Student: Two sequences open the problem. The target is an antibiotic biosynthesis monooxygenase from Sphingomonadales, possibly one domain of it: MLIVAGRIETARELVDELFTELRAGIEDSLREDGCRFYSFGMEDRDLGHILTLQIWRDEAALAAHLARPELGAIVGKWQDRFVVHTRLYDAANERMVGEWRDPAHERLIRESRP
The starting binder is an antibody Fv, with a heavy-chain and a light-chain variable domain, each numbered sequentially from its first residue: VH: QVQLVQSGAEVKKPGSSVKVSCKASGGTFGGLSISWVRQAPGQGLEWMGWILSSPRRTNYAQKFQGRVIITADESSNTAYMELNSLKSEDTAVYYCAKFRYIYIVSAHSTDDKYEDIWGQGTMVTVSS VL: DIVLTQTPLSLPVSLGDQASISCRSSQSGIIFFFFGGLHWYLQKPGQSPKLLIYKASNLASGVPDRFSGSGSGTDFTLKISRVEAEDLGVYFCSQLGEDYRFTFGAGTKLELK

Backbone model:
Amino acid sequence: MLIVAGRIETARELVDELFTELRAGIEDSLREDGCRFYSFGMEDRDLGHILTLQIWRDEAALAAHLARPELGAIVGKWQDRFVVHTRLYDAANERMVGEWRDPAHERLIRESRP
Amino acid sequence: QVQLVQSGAEVKKPGSSVKVSCKASGGTFGGLSISWVRQAPGQGLEWMGWILSSPRRTNYAQKFQGRVIITADESSNTAYMELNSLKSEDTAVYYCAKFRYIYIVSAHSTDDKYEDIWGQGTMVTVSS
Amino acid sequence: DIVLTQTPLSLPVSLGDQASISCRSSQSGIIFFFFGGLHWYLQKPGQSPKLLIYKASNLASGVPDRFSGSGSGTDFTLKISRVEAEDLGVYFCSQLGEDYRFTFGAGTKLELK
């Protein structure tokens, strides 16, 4: 499983336009084979910072996404007006937050309940 | 169609500085994104650094960190490269270049066309 | 920074020969969201470098089909099926790394025997 996380930065006066264009692609991206999560969030409008978080099944799924003409058009329009600071991480052993258990900690919680 | 026109050749003494200009013409409304690359006589290409004018960002190659200053003036669509504390080994042709492309290193891609525009080069000679 | 290693550094040929030039990147399997890819340039004497191949295998506009590029990961190859006189010069591979950092290989001089 692959995680793409980071920041996209543009000028303050352009950030709302960029954000709208990036969000317009979310539904189609979520329907792509191997897309588990795909989002953009406004981090700081005054600094022109947008966050992204994406989760992909494998490298082939991410590569197919990056080859899409729609994404290429956005990159072509914005490449002289934004800076992309994203990282790719390999991830394994997905589990829900709160299912992480230290056996000693779990025992303490159970013994302290009425 | 963007064209990059650089300032003329310069002869400098060791210890001095040089500032080369790179004017982009035929460009569209937007930020100015320019890299600087040099080539000493008979040698290969060395990337020196890059600027994006808006948002303002610069990066320099480690070899030139502390000696190179890259700036841009959006109102004149001009980038500048200043190299300080010149030595004879800084004798080279200095290019500005605009790399407009979309890449996926390990993927099959059908992305849009890529353009790569170089200035004509500026010869800087450093001699006593 | 990325290190690109080109081999050979000099390639003497006769016109009509097949030529093959290799480039190895110190970074493997890296996908930058919008950037990253291996490119090939030809520089003829007295000229600026000119793009031949972008993203490993795509021919730039006006480049004849006797040129081809291949490879992925860290290993890339440029081939010329039949060398012509206008193909002589120095070939550079290049790669855009993280934070818009660009790297060039040392170059391969294609020259007549």
């Amino acid at each position: 499983m692959l995680i793409v996380a980071g920041r996209i930065e543009t000028a303050r006066e352009l950030v709302d336009e960029l954000f709208t264009e990036l969000r317009a692609g979310i539904e189609d991206s979520l329907r792509e084979d191997g897309c588990r999560f795909y989002s953009f969030g406004m981090e700081d409008r005054d600094l022109g910072h947008i966050l992204t978080l994406q989760i992909w099944r494998d490298e082939a799924a991410l590569a197919a996404h990056l080859a899409r003409p729609e994404l290429g058009a956005i990159v072509g329009k914005w490449q002289d007006r934004f800076v992309v600071h994203t990282r790719l991480y390999d991830a394994a052993n997905e589990r829900m937050v709160g299912e992480w258990r230290d056996p000693a900690h779990e025992r303490l919680i159970r013994e302290s309940r009425p | 169609q963007v064209q990059l026109v650089q300032s003329g050749a310069e002869v400098k003494k060791p210890g001095s500085s040089v500032k080369v200009s790179c004017k982009a013409s035929g460009g569209t409304f937007g930020g100015l994104s320019i890299s600087w690359v040099r080539q000493a006589p008979g040698q290969g290409l060395e990337w020196m650094g890059w600027i994006l004018s808006s948002p303002r960002r610069t990066n320099y190659a480690q070899k030139f960190q502390g000696r190179v200053i890259i700036t841009a003036d959006e109102s004149s669509n001009t980038a500048y490269m200043e190299l300080n504390s010149l030595k004879s080994e800084d004798t080279a042709v200095y290019y500005c270049a605009k790399f407009r492309y979309i890449y996926i290193v390990s993927a099959h891609s059908t992305d849009d066309k890529y353009e790569d525009i170089w200035g004509q080069g500026t010869m800087v000679t450093v001699s006593s | 920074d990325i290190v690109l290693t080109q081999t050979p550094l000099s390639l003497p040929v006769s016109l009509g020969d097949q030529a093959s030039i290799s480039c190895r990147s110190s970074q493997s399997g890296i996908i930058f969201f919008f950037f990253g890819g291996l490119h090939w340039y030809l520089q003829k004497p007295g000229q600026s470098p000119k793009l031949l191949i972008y993203k490993a295998s795509n021919l730039a506009s006006g480049v004849p089909d006797r040129f081809s590029g291949s490879g992925s990961g860290t290993d890339f190859t440029l081939k010329i099926s039949r060398v012509e006189a206008e193909d002589l010069g120095v070939y550079f591979c290049s790669q855009l790394g993280e934070d818009y950092r660009f790297t060039f290989g040392a170059g391969t001089k294609l020259e007549l025997k």
Where does the antibody sit?

Tutor: In the starting model, it covers a mixed surface. Target helices offer greasy residues such as Leu66 and Val75, a strand offers Val83, Val84, His85 and Arg87, and Glu9, Asp80 and Arg81 add charge. Heavy-chain Arg57 pairs with target Glu9, heavy-chain Lys98 with Asp80, and light-chain Glu98 with Arg87. Light-chain Phe33 and Phe34 cover greasy patches. Everything said here about structure or binding is computed, not measured in a laboratory.

Student: The first variant changes heavy-chain CDR-H2 twice: leucine 52 to asparagine and proline 55 to valine. Leu52 packs against target Asp80, and Pro55 against Glu9 and Thr10. What happens?

Tutor: Computed binding goes up, so both substitutions are carried forward. Asn52 now hydrogen-bonds to the backbone of Asp80 and touches Val83. Val55 keeps Glu9 and Thr10 and adds Val83. A polar side chain probably suits the Asp80 edge better than leucine does, but the pair is tested together, so neither change can claim the gain.

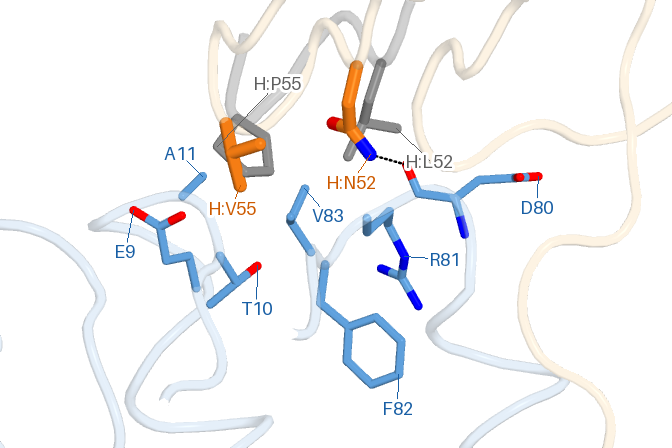
Heavy-chain leucine 52 to asparagine and proline 55 to valine, with old side chains in gray, new ones in orange, and target residues including Glu9, Thr10, Asp80 and Val83 in blue. Here and below, any dashes link polar atoms that lie close in one sampled model; the discussion ignores those that don't recur across predictions.

Student: Next, heavy-chain arginine 57 to tyrosine, with light-chain isoleucine 31 to histidine. Arg57 has a salt bridge with target Glu9 and a hydrogen bond to His85, while Ile31 only grazes Leu88. Does the trade pay?

Tutor: Computed binding holds level, and the best design so far stays as it is. Tyr57 gives up the salt bridge and lies against Val83 and His85 instead; light-chain His31 merely brushes Leu66. Perhaps the aromatic contact makes up for the lost charge pair, though the second substitution blurs that reading.

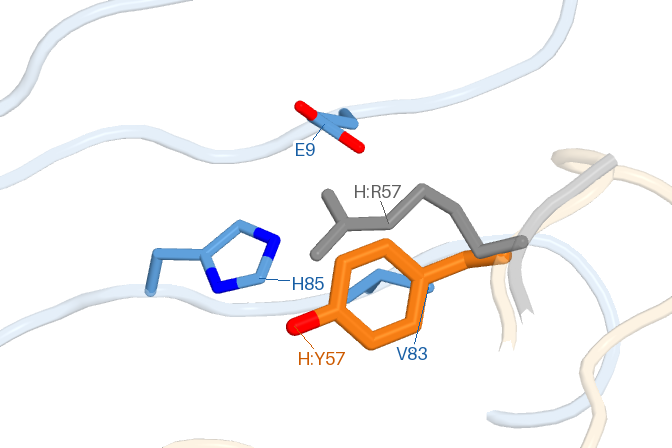
Heavy-chain arginine 57 to tyrosine, shown with target Glu9, Val83 and His85.

Student: What about CDR-H1, with heavy-chain leucine 32 to methionine and serine 33 to proline? Both old residues make only marginal contact with target Asp80.

Tutor: This variant is predicted to impair binding, and it is dropped. Met32 does settle on Asp80, and heavy-chain Arg100 gains a salt bridge there, but the whole antibody shifts. Asn52 loses its hydrogen bond to the Asp80 backbone, Ser54 leaves Arg81, and Val55 leaves Glu9. The likely cost is this disturbance of CDR-H2, which the new contacts don't repay.

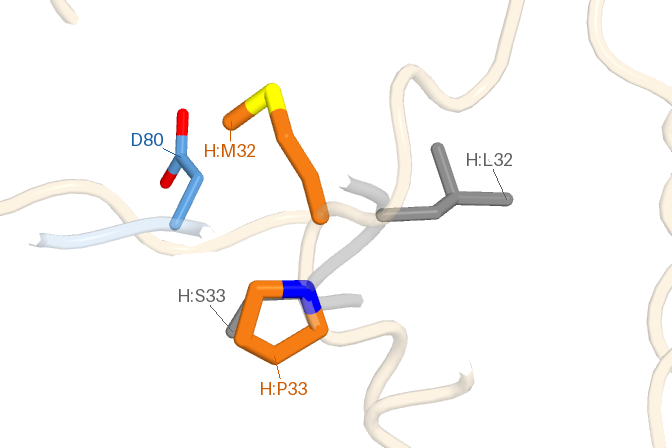
Heavy-chain leucine 32 to methionine and serine 33 to proline, near target Asp80.

Student: Then heavy-chain serine 54 to isoleucine and valine 105 to leucine. Ser54 rests on target Arg81; Val105, in CDR-H3, lightly meets Leu66 and Ala67. Does more grease help?

Tutor: There is no real change in computed binding, so neither substitution is kept. Ile54 still rests on Arg81, and Leu105 has no lasting contact with the target. The extra bulk seems to find little new surface to cover.

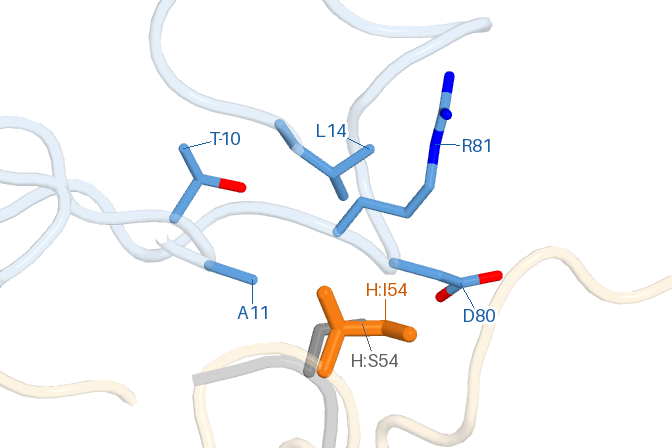
Heavy-chain serine 54 to isoleucine, beside target Arg81 and its neighbors Thr10, Ala11, Leu14 and Asp80.

Student: Position 54 again: heavy-chain serine 54 to valine, now with arginine 57 to lysine. Ser54 sits on target Arg81, and Arg57 holds Glu9 by a salt bridge and His85 by a hydrogen bond. Which way does it go?

Tutor: The pair is predicted to improve binding and becomes part of the best design so far. Val54 stays on Arg81. Lys57 packs on His85, but the salt bridge to Glu9 and the hydrogen bond are gone. The listed contacts therefore don't explain the gain, and the two substitutions can't be separated.

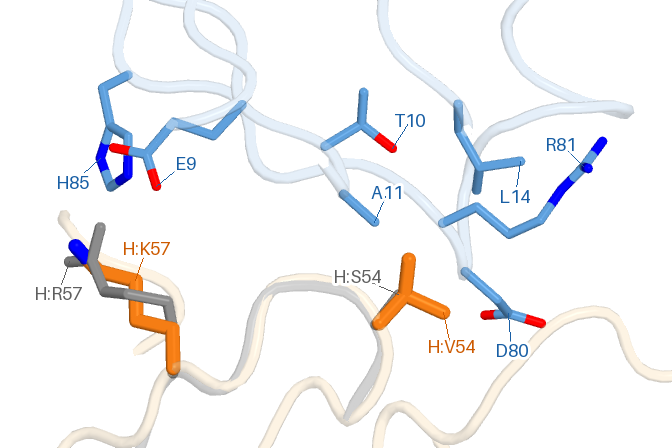
Heavy-chain serine 54 to valine and arginine 57 to lysine, with target residues including Glu9, Arg81 and His85.

Student: Two CDR-H3 changes follow: heavy-chain valine 105 to isoleucine and serine 109 to aspartate. Neither old residue has a steady contact with the target.

Tutor: Computed binding barely moves, and the variant is set aside. Ile105 reaches Ala63 and Leu66 only loosely, Asp109 touches nothing, and nearby Ile102 picks up Val84. Positions so loosely engaged probably have little leverage.

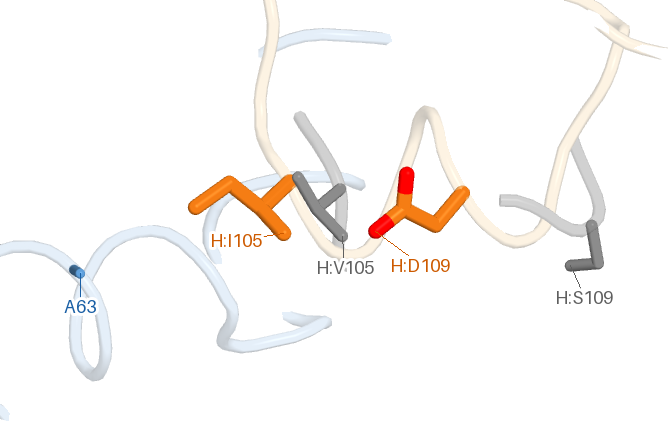
Heavy-chain valine 105 to isoleucine and serine 109 to aspartate, with target Ala63.

Student: Now charge: heavy-chain glycine 30 to aspartate and lysine 98 to valine. Gly30 makes slight contact with target Arg81, and Lys98 forms a salt bridge with Asp80.

Tutor: Computed binding goes down, so the best design so far is unchanged. Asp30 lies against Arg81, while Val98 touches nothing. Valine has no charge to offer Asp80, which may be part of the cost. Yet heavy-chain Arg100 forms its own salt bridge with Asp80, so the contacts leave the drop only partly explained.

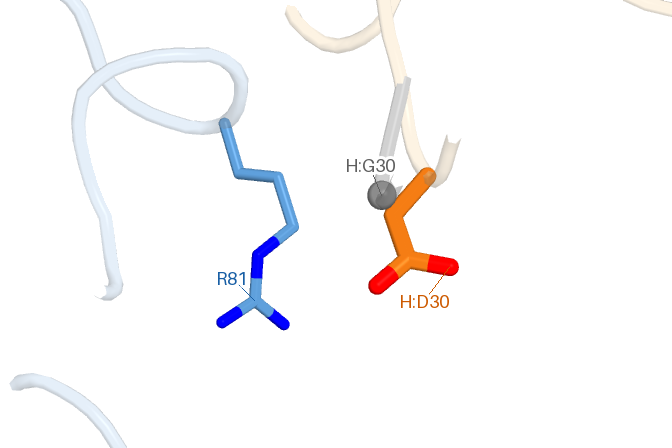
Heavy-chain glycine 30 to aspartate, next to target Arg81.

Student: On the light chain, leucine 59 to arginine and aspartate 99 to glutamate. Leu59 has no steady contact; Asp99 hydrogen-bonds to target His85.

Tutor: The prediction is a draw, and neither substitution is adopted. Arg59 still finds no partner, and Glu99 keeps the hydrogen bond to His85. That fits a swap between two acids at one position and a change away from the contact surface at the other.

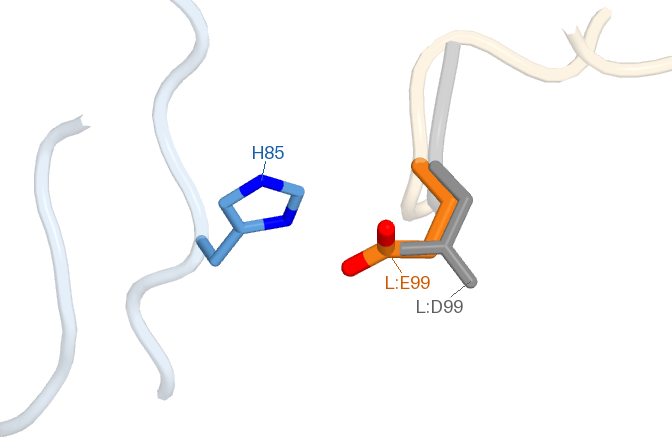
Light-chain aspartate 99 to glutamate, with target His85.

Student: What if the light-chain acids go altogether, with glutamate 98 to threonine and aspartate 99 to glycine? Glu98 has a salt bridge with target Arg87, and Asp99 a hydrogen bond to His85.

Tutor: Even so, computed binding stays about where it was, and the variant is not carried forward. Thr98 and Gly99 make no steady contact, so both polar links vanish, while heavy-chain Ile102 gains Val84. The two links seem to add little in these predictions.

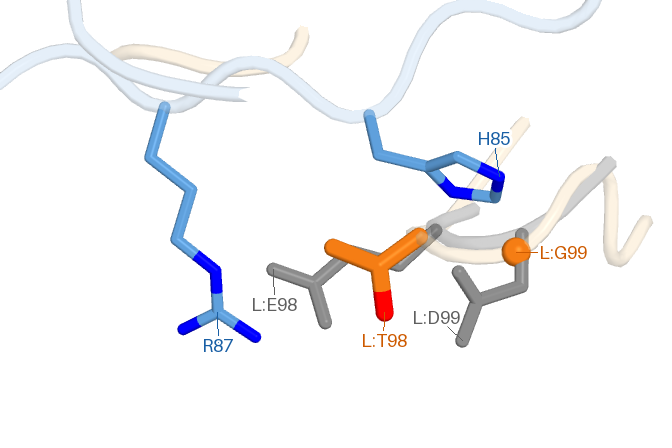
Light-chain glutamate 98 to threonine and aspartate 99 to glycine, near target His85 and Arg87.

Student: Back to the heavy chain: glycine 30 to phenylalanine and asparagine 52 to glutamine. Gly30 grazes target Arg81. Asn52 hydrogen-bonds to the backbone of Asp80 and packs on Val83.

Tutor: This one is predicted to impair binding, and it is rejected. Oddly, Gln52 keeps both of asparagine's contacts, and Phe30 packs on Arg81. Nothing in the contacts accounts for the loss, and the pairing hides which substitution matters.

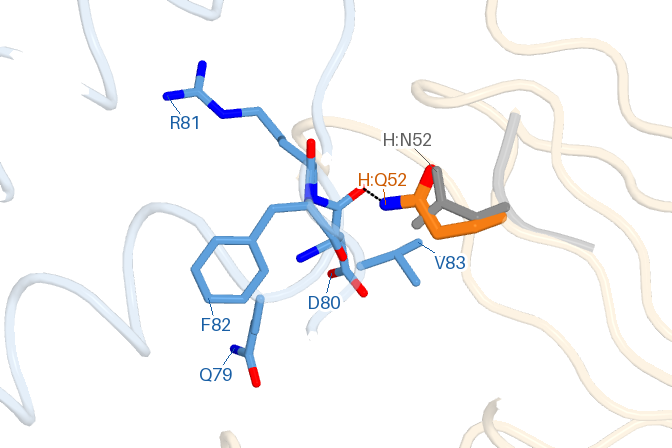
Heavy-chain asparagine 52 to glutamine, with target residues including Asp80 and Val83.

Student: Next come heavy-chain valine 55 to asparagine and light-chain phenylalanine 33 to tryptophan. Val55 packs on target Glu9, Thr10, Phe82 and Val83; Phe33 packs on Leu62, Ala63 and Leu66.

Tutor: Computed binding falls sharply, and the best design so far stands. The antibody shifts, Asn55 only skims Glu9, Thr10 and Val83, and Trp33 only skims Leu66. Asn52's hydrogen bond moves from the Asp80 backbone to that of Phe82. Losing greasy contact at two places probably hurts, though the shares can't be divided.

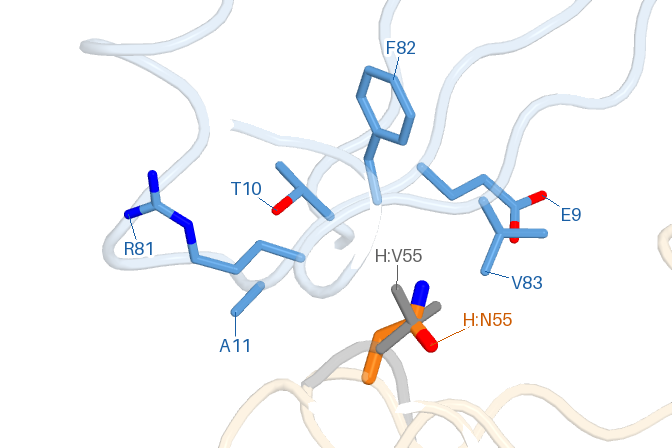
Heavy-chain valine 55 to asparagine, with target residues including Glu9, Thr10, Phe82 and Val83.

Student: And heavy-chain glycine 30 to tryptophan with tyrosine 114 to asparagine? Gly30 grazes target Arg81, and Tyr114 packs on Gly76 and Gln79.

Tutor: Computed binding goes down, and both are discarded. Trp30 gains Leu14 and Arg81, but Asn114 has no steady contact and the antibody shifts. Light-chain Phe32 moves onto Val4, Leu62 and Leu66 as Phe34 leaves Leu66. Replacing tyrosine's broad ring with a small polar group may be one cause.

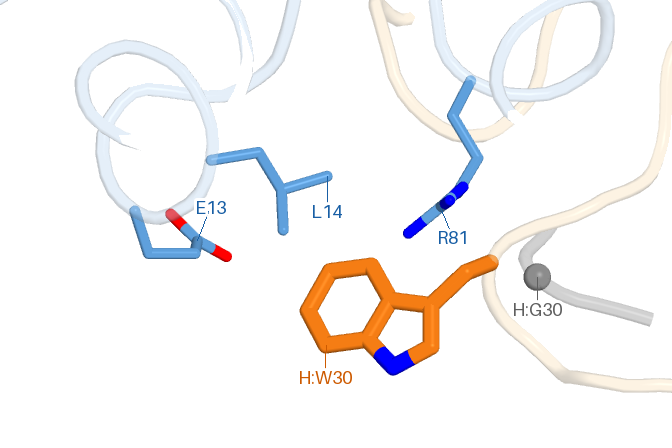
Heavy-chain glycine 30 to tryptophan, near target Glu13, Leu14 and Arg81.

Student: Suppose both changes add positive charge: heavy-chain glycine 31 to arginine and valine 54 to lysine. Gly31 brushes target Asp80, and Val54 packs on Arg81.

Tutor: The variant is predicted to impair binding and goes no further. Arg31 ends up against Arg81, and Lys54 touches Ala11, Leu14 and Arg81, while the antibody shifts. Like charges crowding Arg81 are a plausible reason.

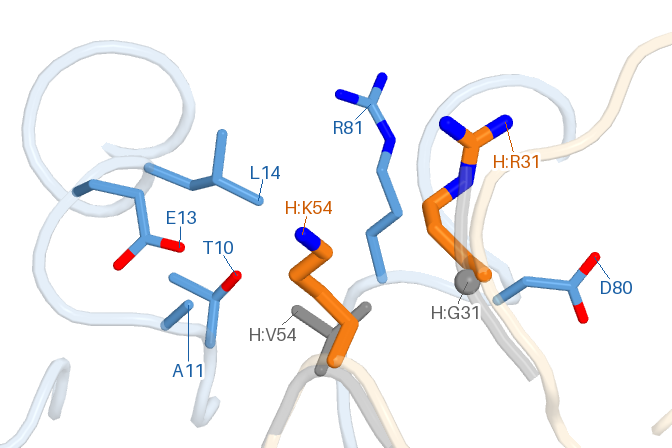
Heavy-chain valine 54 to lysine and glycine 31 to arginine, around target Asp80 and Arg81.

Student: Finally, heavy-chain glycine 30 to serine and serine 106 to asparagine. Gly30 grazes target Arg81; Ser106 packs on Ala67 and hydrogen-bonds to the backbone of Arg68.

Tutor: Computed binding is essentially unchanged, so neither enters the design. Ser30 packs on Arg81, and Asn106 keeps Ala67 but loses the hydrogen bond. That link appears to carry little weight here.

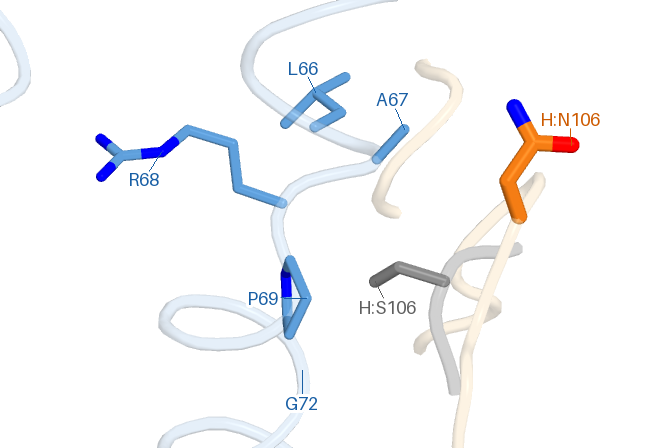
Heavy-chain serine 106 to asparagine, with target residues including Ala67 and Arg68.

Student: So which design is best overall?

Tutor: The one carrying four heavy-chain substitutions: leucine 52 to asparagine, serine 54 to valine, proline 55 to valine and arginine 57 to lysine. Its computed binding is far above the start's, although the predicted interface earns only moderate confidence. Its sequences are: VH: QVQLVQSGAEVKKPGSSVKVSCKASGGTFGGLSISWVRQAPGQGLEWMGWINSVVRKTNYAQKFQGRVIITADESSNTAYMELNSLKSEDTAVYYCAKFRYIYIVSAHSTDDKYEDIWGQGTMVTVSS VL: DIVLTQTPLSLPVSLGDQASISCRSSQSGIIFFFFGGLHWYLQKPGQSPKLLIYKASNLASGVPDRFSGSGSGTDFTLKISRVEAEDLGVYFCSQLGEDYRFTFGAGTKLELK

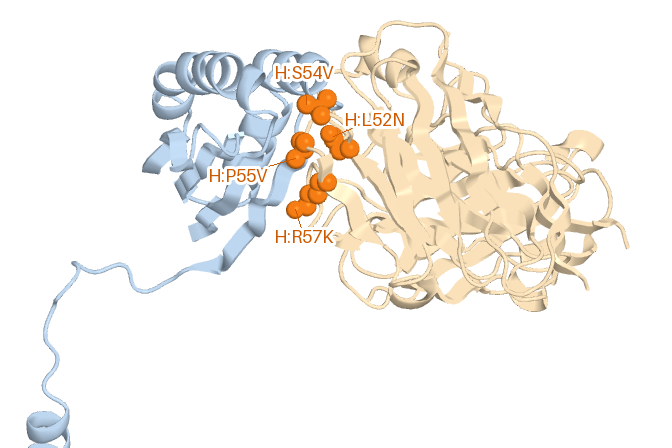
The whole final complex, with the target in pale blue, the binder in pale orange, and the side chains that differ from the start as orange spheres.

Student: What does this target want from a binder?

Tutor: The predictions favor a CDR-H2 fitted to the target's Glu9 to His85 surface. At heavy-chain 52, asparagine is favored over leucine, and glutamine arrives with a loss. At 55, compact, greasy valine is favored, and asparagine appears in the steepest drop. At 54, valine sits well on target Arg81 and isoleucine is neutral, but lysine comes with a decline. At 57, lysine is in a winning pair and tyrosine in a neutral one, so the salt bridge to Glu9 looks dispensable.

Elsewhere, keeping heavy-chain Lys98 opposite Asp80, Tyr114 on Gly76 and Gln79, and light-chain Phe33 on the Leu62 to Leu66 patch is the safer choice. At heavy-chain 30, serine is tolerated, while aspartate, phenylalanine and tryptophan all sit in losing variants. Light-chain 98 and 99 look permissive. Avoid extra positive charge near Arg81 and changes that shift the antibody. Nearly all these substitutions are tested in pairs, so each lesson is a lead to test singly, not a settled rule.